Interviewer: The target is an archaeal universal stress protein: MKKVLIAIDGSDSSIKALDIGGKLAEKFGSELYLVHIARLGDFYDPILLGPEFTEVLESLKREGKDITDLLKEKGNKILKAGIARLGSGVPVAKEIVKLGNPAEGIIKTAEEEGVDIIVLGPHSKRKSLIMGSVAREVVELSPCSVLVAR

The starting minibinder has 70 residues: MDKEEIKKIIDEVIEEEKDGSISYGEGIIELVKLRGKLKSPEEREFRKNFVLAFATDDKDRMEKLKKEFQ

Predicted complex (target, then binder):
């Protein structure tokens, strides 16, 4: 086990994925990769084409801001918090932020980096008893072993 | 919908994003969607400015906007 990928979304369940994935990487001397997939919302949400959202984009532009950069900046903050939780004794080989569909982005990252295992939480919602669609899709379509951290 | 209910909905979005139940992008979208329920120019201007403050992670601006929206 040489490469461990942890998928992080800032939820309580991704904290468990950090803890378990970090211990796994430490025990095997693995390279640890952290990934966050940022998205604005569902791809087909009609609000993204509407005048209200367009006004937000124009107002951000007038303040010198771009929504894509803000999404990446937020993702980087999430990863930095994860690194801080792991502590200095668990080195991170790569911090990866991508925009897009979470399950697809996690799978593509695993393929591109050639990771041996993906570690993620079962869902993002507090107190859910049902595995979320991201975790389910990753388990179903992953090119490698998947650990769902409970 | 009165001003207190509007602020309560906004606080719920902020808390859900903070605990990861919704993403940052989903939070922006939820705040944009609130606009359709706002009737007065004051309410629409508040929501517009609040969305910008939320999107830029400007906590001081968010607090000031809520304080002035009394």
């Amino acid at each position: 086990m040489k490469k461990v990928l942890i998928a992080i979304d800032g939820s309580d369940s991704s904290i468990k994925a950090l803890d378990i994935g970090g211990k796994l990487a430490e025990k095997f001397g693995s390279e640890l990769y952290l990934v966050h997939i940022a998205r604005l919302g569902d791809f087909y949400d009609p609000i993204l084409l509407g005048p209200e959202f367009t006004e937000v984009l124009e107002s951000l532009k007038r303040e010198g801001k771009d929504i894509t950069d803000l999404l990446k900046e937020k993702g980087n903050k999430i990863l930095k918090a994860g690194i801080a939780r792991l502590g200095s004794g668990v080195p991170v080989a790569k911090e990866i932020v991508k925009l897009g569909n979470p399950a697809e982005g996690i799978i593509k990252t695993a393929e591109e980096e050639g990771v041996d295992i993906i570690v993620l939480g079962p869902h993002s919602k507090r107190k859910s008893l049902i595995m979320g669609s991201v975790a389910r899709e990753v388990v179903e379509l992953s090119p490698c072993s998947v650990l769902v951290a409970r | 919908m009165d001003k207190e209910e509007i602020k309560k909905i906004i606080d719920e979005v902020i808390e859900e994003e903070k605990d990861g139940s919704i993403s940052y992008g989903e939070g922006i979208i939820e705040l944009v969607k609130l606009r359709g329920k706002l009737k007065s120019p004051e309410e629409r201007e508040f929501r517009k400015n609040f969305v910008l403050a939320f999107a830029t992670d400007d906590k001081d601006r968010m607090e000031k906007l809520k304080k002035e929206f009394q």

What does the site look like?

Designer: The target offers a hydrophobic patch, including Leu40, Ile47, Phe53, Val56, Leu60 and Leu71, bordered by charged residues. Binder helices 2 and 3 cover it, with salt bridges around the edge. All structures and binding effects here are computed, not measured.

Interviewer: Each step mutates the parent, the best binder so far. Take Glu17→Asp, Gly25→Glu and Val32→Ala. Glu17 pairs with target Lys74, Gly25 grazes target Leu40, and Val32 rests on target Ile47, Glu52 and Phe53. Verdict?

Designer: Strongly detrimental in the prediction. No reliable complex emerges, so the parent stays. Alanine may underfill the patch, while glutamate may crowd a charge against it.

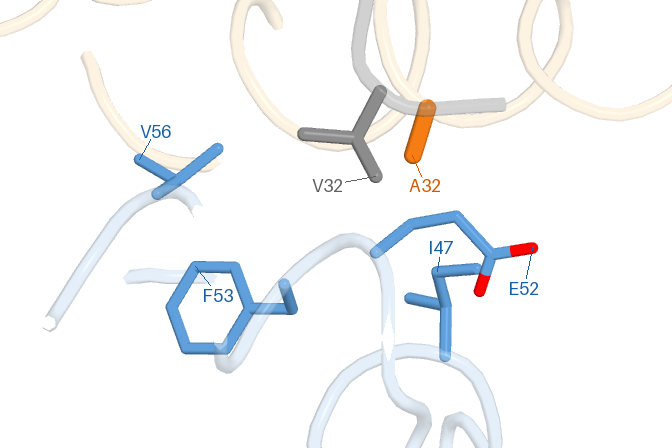
Val32→Ala is overlaid on the parent's pose near target Ile47, Phe53 and Val56, with the old side chain gray, the new orange and target residues blue. Each close-up shows one of several predicted models, with close polar atoms joined by dashes; the text follows the consensus of the predictions, so the two can differ.

Interviewer: Loop residues Gly20 and Ser21 brush target Ser124, and Tyr24 lies against target Leu70, Leu71 and Lys74. Do Gly20→Asn, Ser21→Leu and Tyr24→His reduce binding?

Designer: Yes, predicted binding falls sharply, and the binder's placement becomes uncertain. Histidine may be too polar for those leucines, or the loop may resist larger residues.

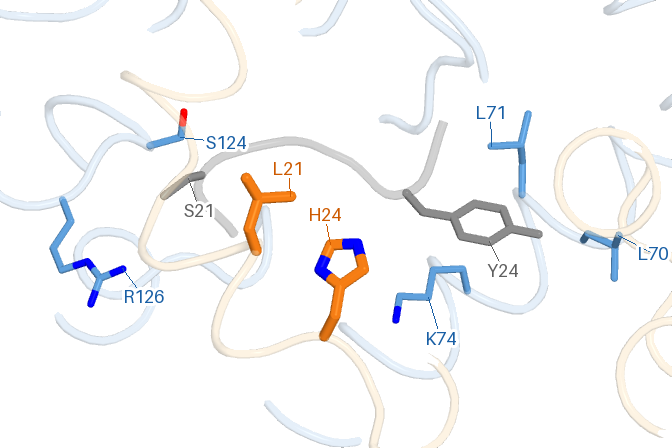
Tyr24→His and Ser21→Leu are overlaid on the parent's pose near target Leu70, Leu71 and Ser124.

Interviewer: Next come Glu17→His, Arg35→Leu and Val51→Ile. The old residues contact target Lys74, Glu52 and Val56, respectively. Will the target be bound less tightly?

Designer: Yes, far less tightly as modelled, with no dependable pose. Removing charges that complement the target's is a plausible cause.

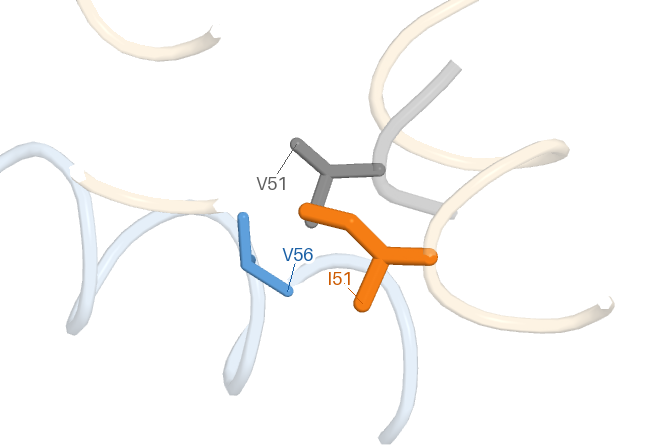
Val51→Ile is shown beside target Val56.

Interviewer: Binder Asp19, Lys33 and Arg61 form salt bridges with target Arg126, Asp45 and Glu63. Would you expect Asp19→Glu, Lys33→Arg and Arg61→Ala to destabilise the complex?

Designer: Yes, severe destabilisation is predicted, leaving no trustworthy contacts. Alanine cannot form a salt bridge, and the other mutations keep their charge but may misplace it.

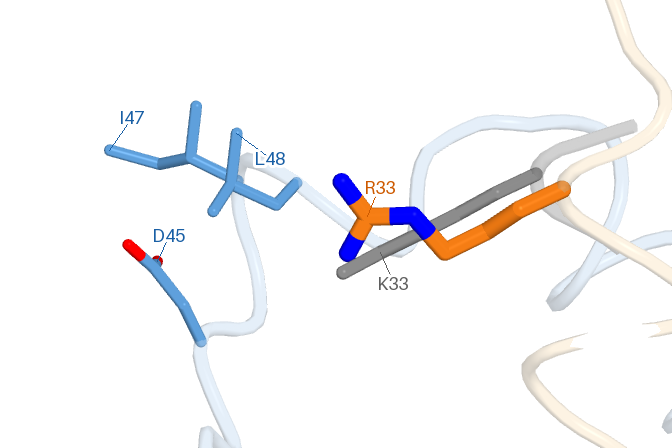
Lys33→Arg appears with target Asp45, Ile47 and Leu48.

Interviewer: Binder Glu26 pairs with target Arg39 and shares a backbone hydrogen bond with target Leu40, while Val32 and Val51 cover the patch. Verdict on Glu26→Tyr, Val32→Gly and Val51→Ile?

Designer: Computed to be very detrimental, with no clear binding mode. Glycine probably sacrifices packing and loosens helix 2, and tyrosine lacks glutamate's charge.

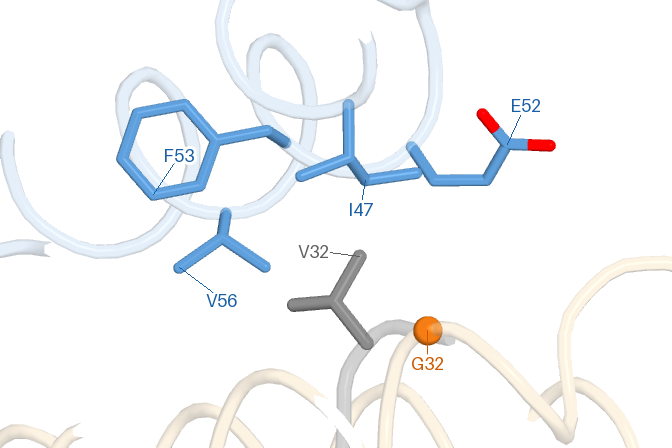
Val32→Gly is overlaid on the parent's pose near target Ile47, Phe53 and Val56.

Interviewer: Now Gly25→Ala, Arg35→Gln and Leu52→Lys. Gly25 skims target Leu40, Arg35 meets target Glu52, and Leu52 sits on target Ser59 and Leu60. Does this reduce binding?

Designer: No, predicted binding roughly holds, though the parent is kept. Lys52 still touches target Leu60, hydrogen-bonds to Ser59 and pairs with Glu63. Ala25 reaches target Phe43, and Gln35 stays on target Glu52. However, binder Glu26 loses its backbone bond, and binder Ile29 leaves target Leu40 and Ile47. Gains and losses may cancel.

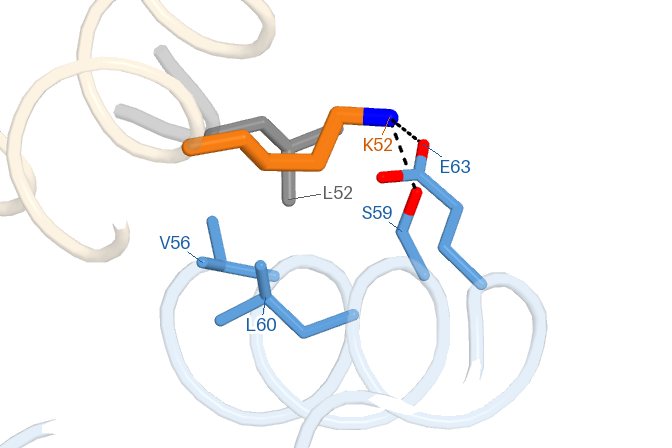
Leu52→Lys is shown with target Ser59, Leu60 and Glu63.

Interviewer: Binder Glu17 and Lys33 pair with target Lys74 and Asp45, while Ile28 lightly touches target Leu40, Phe53 and Ile67. Will binding be looser after Glu17→Pro, Ile28→Leu and Lys33→Met?

Designer: Yes, it is expected to be much looser, and the binder cannot be placed reliably. Both salt-bridging charges go, and proline may distort helix 1.

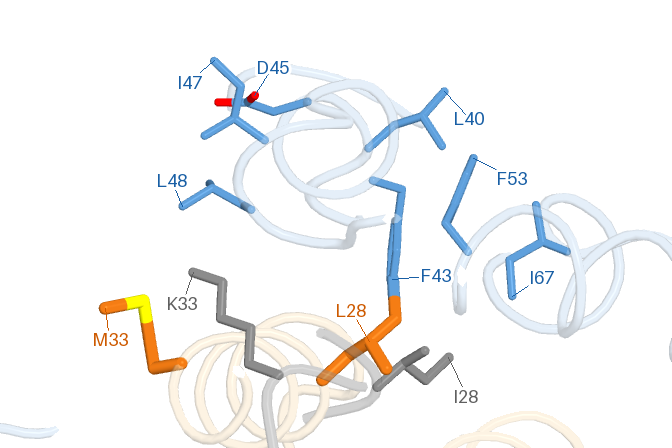
Ile28→Leu and Lys33→Met appear near target Leu40, Asp45, Ile47 and Phe53.

Interviewer: Binder Tyr24 and Val32 lie on the patch, and Arg61 pairs with target Glu63. Would Tyr24→Lys, Val32→Tyr and Arg61→Lys destabilise the complex?

Designer: Yes, greatly, according to the prediction, which finds no convincing arrangement. Lys24 may repel target Lys74, and tyrosine may be too bulky at 32.

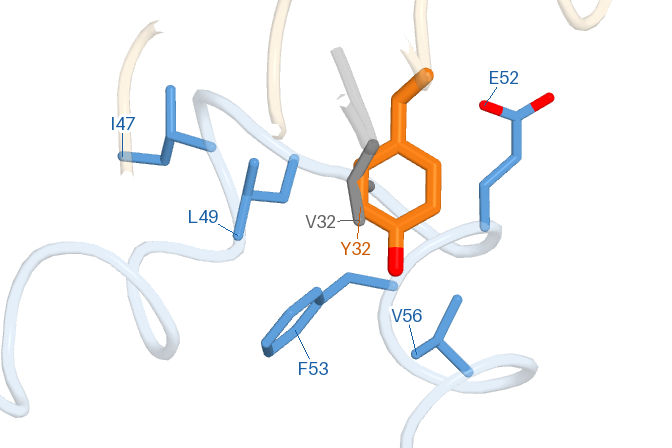
Val32→Tyr is shown among target Ile47, Leu49, Phe53 and Val56.

Interviewer: Glu17→Leu, Lys33→Arg and Asp57→Leu alter the salt-bridge partners of target Lys74, Asp45 and Lys77. Verdict?

Designer: Heavily detrimental as modelled, with the pose unresolved. The likely cost is taking acidic partners away from both target lysines.

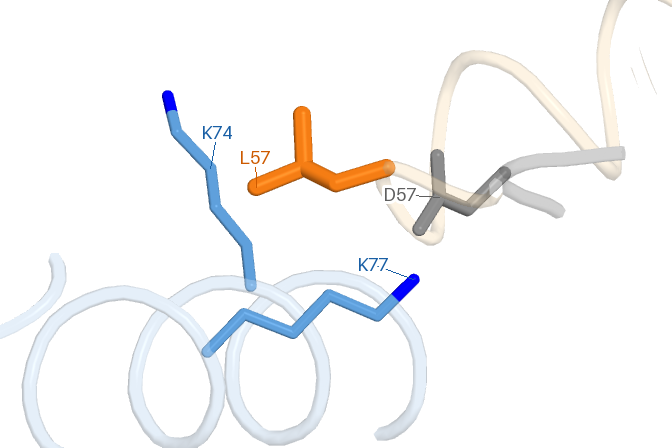
Asp57→Leu appears beside target Lys74 and Lys77.

Interviewer: Binder Gly25 grazes target Leu40, Lys33 contacts target Asp45 and Ile47, and Arg35 meets target Glu52. Do Gly25→Ala, Lys33→Val and Arg35→Leu reduce binding?

Designer: Yes, computed binding drops steeply, without a credible complex. Ala25 is tolerated in an earlier combination, so I suspect the loss of positive charges facing the target's acids.

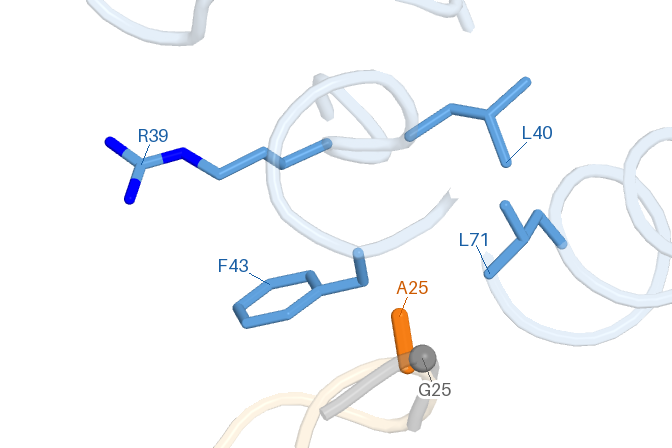
Gly25→Ala is shown near target Arg39, Leu40, Phe43 and Leu71.

Interviewer: Consider Tyr24→Phe, Val32→Ile and Lys59→Glu. Tyr24 touches target Leu70, Leu71 and Lys74, Val32 touches target Ile47, Glu52 and Phe53, and Lys59 has no lasting contact. Will the target be bound less tightly?

Designer: No, more tightly in the prediction, and this becomes the parent. Phe24 keeps the same partners, Ile32 spans target Ile47, Phe53 and now Val56, and binder Ile28 settles against target Leu40. Glu59 stays unengaged. Isoleucine's extra carbon may fill the patch better, and the tyrosine hydroxyl seems dispensable, but the mutations' effects cannot be separated.

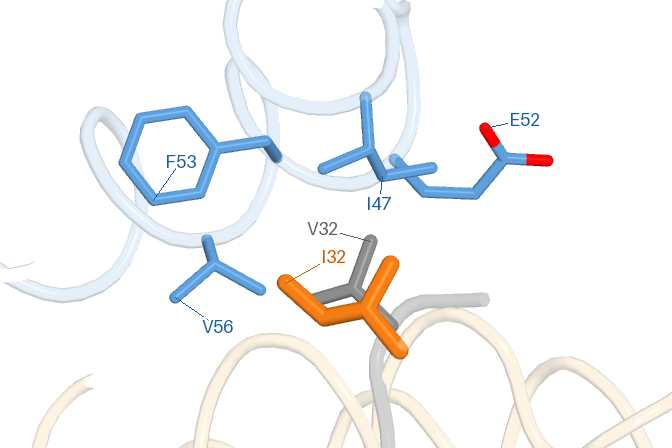
Val32→Ile is shown with target Ile47, Glu52, Phe53 and Val56.

Interviewer: Binder Ile14 and Asn49 have no consistent target partner, and Arg47 only brushes target Glu52. Would you expect Ile14→Met, Arg47→Leu and Asn49→Gln to destabilise the complex?

Designer: No, it is predicted to be greatly stabilised, and all three pass into the new parent. None holds a target contact itself. Elsewhere, binder Arg35 and Arg44 gain salt bridges to target Glu55 and Glu52, and binder Thr56 meets target Leu70, while Ile28 leaves target Leu40. The helices may settle differently, but direct contacts do not explain the gain.

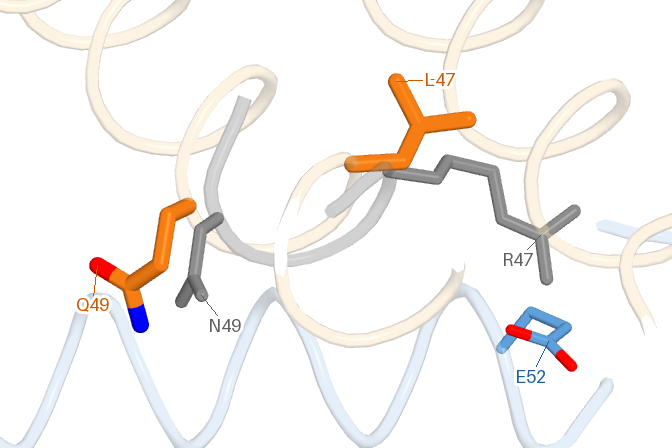
Arg47→Leu and Asn49→Gln are shown with target Glu52.

Interviewer: Binder Ser21 skims target Arg126, Phe24 rests on target Leu71 and Lys74, and Ala55 grazes target Leu60 and Leu70. Verdict on Ser21→Gln, Phe24→Glu and Ala55→Leu?

Designer: Predicted to be strongly detrimental. Glu24 pairs with target Lys74 and Leu55 reaches target Ile67 and Leu70, but the binder shifts, losing its Glu17 salt bridge and Glu26 backbone bond. The new contacts apparently cannot replace the ring and the original seating.

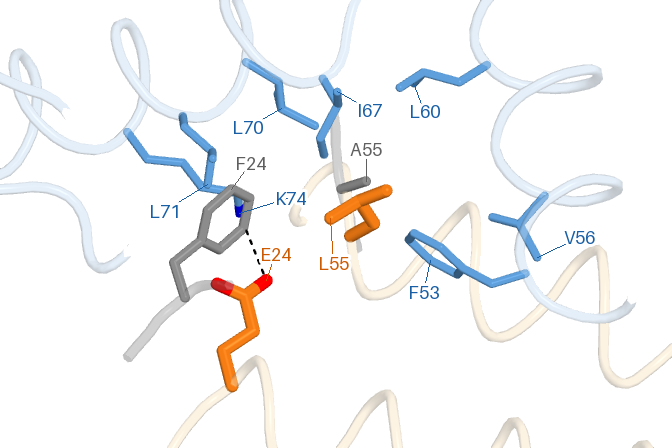
Ala55→Leu and Phe24→Glu appear near target Ile67, Leu70, Leu71 and Lys74.

Interviewer: Binder Ser21 and Gly36 lightly touch target Arg126 and Glu52, respectively, and Leu52 lies on target Ser59 and Leu60. Do Ser21→Thr, Gly36→Arg and Leu52→Trp reduce binding?

Designer: Yes, modelled binding is far weaker. Trp52 spreads over target Leu60, Lys65, Asp66 and Ile67, and Arg36 meets target Glu52. The added bulk may be what moves the binder, which loses the same Glu17 and Glu26 bonds and brings its Glu45 near the like-charged target Glu63.

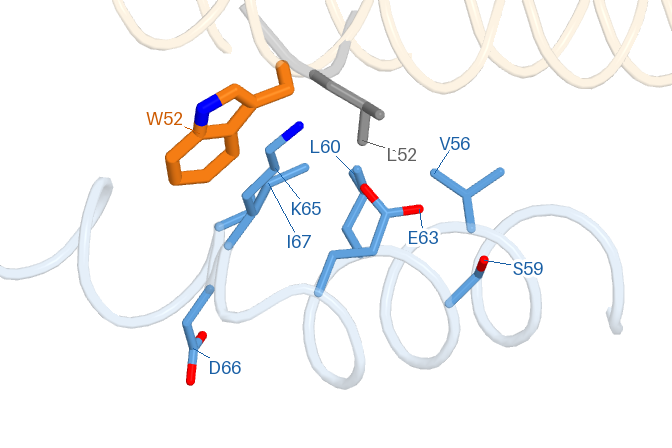
Leu52→Trp is shown among target Leu60, Lys65, Asp66 and Ile67.

Interviewer: Now Asp19→Glu, Ser23→Asn and Arg35→Gln. Asp19 pairs with target Arg126, Ser23 brushes target Arg39, and Arg35 bridges target Glu52 and Glu55. Will the target be held less tightly?

Designer: Yes, much less tightly, by prediction. Asn23 gains hydrogen bonds to target Ile37 and Arg39, but the salt bridges from 19 and 35 vanish, along with binder Glu26's backbone bond and some Ile29 packing. Those losses probably dominate. Keeping a charge, as at 19, need not keep its pairing.

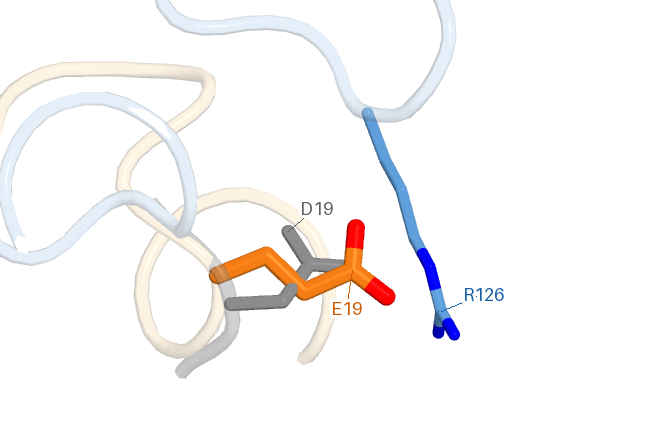
Asp19→Glu appears with target Arg126.

Interviewer: Binder Asp19 pairs with target Arg126, Phe24 covers target Leu71 and Lys74, and Ile28 just reaches target Ile67. Would Asp19→Phe, Phe24→Leu and Ile28→Pro destabilise the complex?

Designer: Yes, a large destabilisation is expected, and no pose is dependable. Proline may break helix 2, compounding the loss of a charge at 19 and the ring at 24.

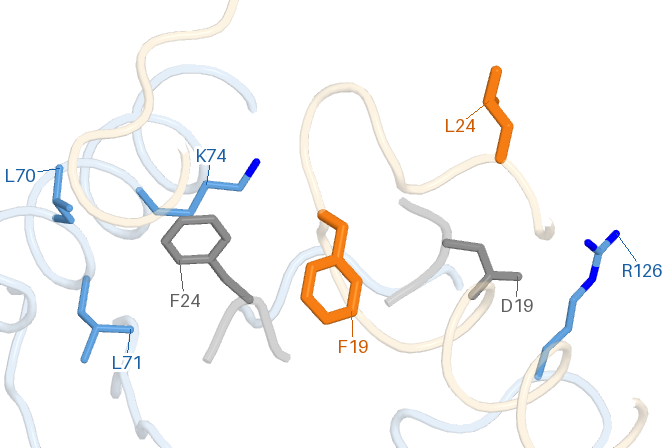
Phe24→Leu and Asp19→Phe are overlaid on the parent's pose near target Leu71, Lys74 and Arg126.

Interviewer: Binder Lys18 grazes target Gly10, Arg35 pairs with target Glu52 and Glu55, and Arg44 with Glu52. Verdict on Lys18→Leu, Arg35→His and Arg44→Ser?

Designer: Highly detrimental, as computed. His35 hardly reaches target Glu52, while Leu18 and Ser44 find no lasting partner. Binder Glu26's backbone bond and part of Ile29's packing also go, suggesting that the arginines help seat helix 2.

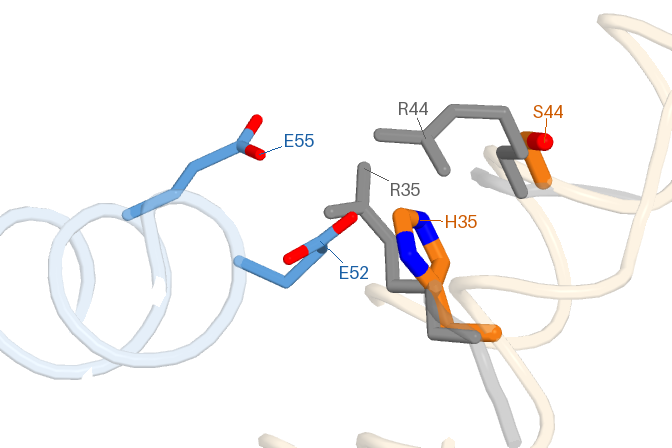
Arg35→His and Arg44→Ser are shown with target Glu52 and Glu55.

Interviewer: Which design is best overall?

Designer: The one carrying Ile14→Met, Tyr24→Phe, Val32→Ile, Arg47→Leu, Asn49→Gln and Lys59→Glu. Its interface is confidently modelled, and its predicted binding is far better than the starting design's.

Its sequence is: MDKEEIKKIIDEVMEEEKDGSISFGEGIIELIKLRGKLKSPEEREFLKQFVLAFATDDEDRMEKLKKEFQ

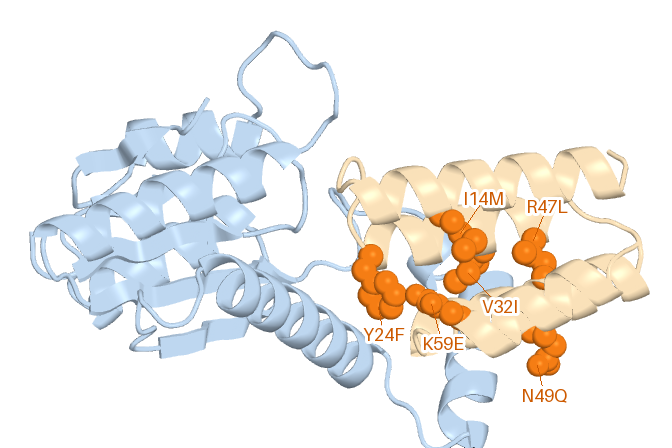
The final complex shows the target in pale blue and the binder in pale orange, with mutated side chains as orange spheres.

Interviewer: So what does this target want from a binder?

Designer: Since the mutations come in groups, each position's preference is an inference. The predictions favor a hydrophobic centre: an aromatic ring at binder position 24 against target Leu71 and Lys74, isoleucines at 29 and 32 over target Ile47 and Phe53, and medium aliphatic residues at 51 and 52 on target Val56 and Leu60. Lysine at 52 is tolerated in one combination.

Around that centre, they favor complementary charges. Binder acids at 17, 19 and 57 face target Lys74, Arg126 and Lys77. Binder Lys33 meets target Asp45, binder Arg35, Arg44 and Lys48 serve target Glu52 and Glu55, and binder Arg61 pairs with target Glu63. Positions outside direct contact also deserve attention, as the group at 14, 47 and 49 shows.

They disfavor combinations that strip those charges, put proline in helices, make 24 polar, or make 32 tiny or aromatic. Bulky additions at 36, 52 or 55 also look risky, because new contacts seem a poor trade for displacing binder Ile29 and the backbone bond between binder Glu26 and target Leu40.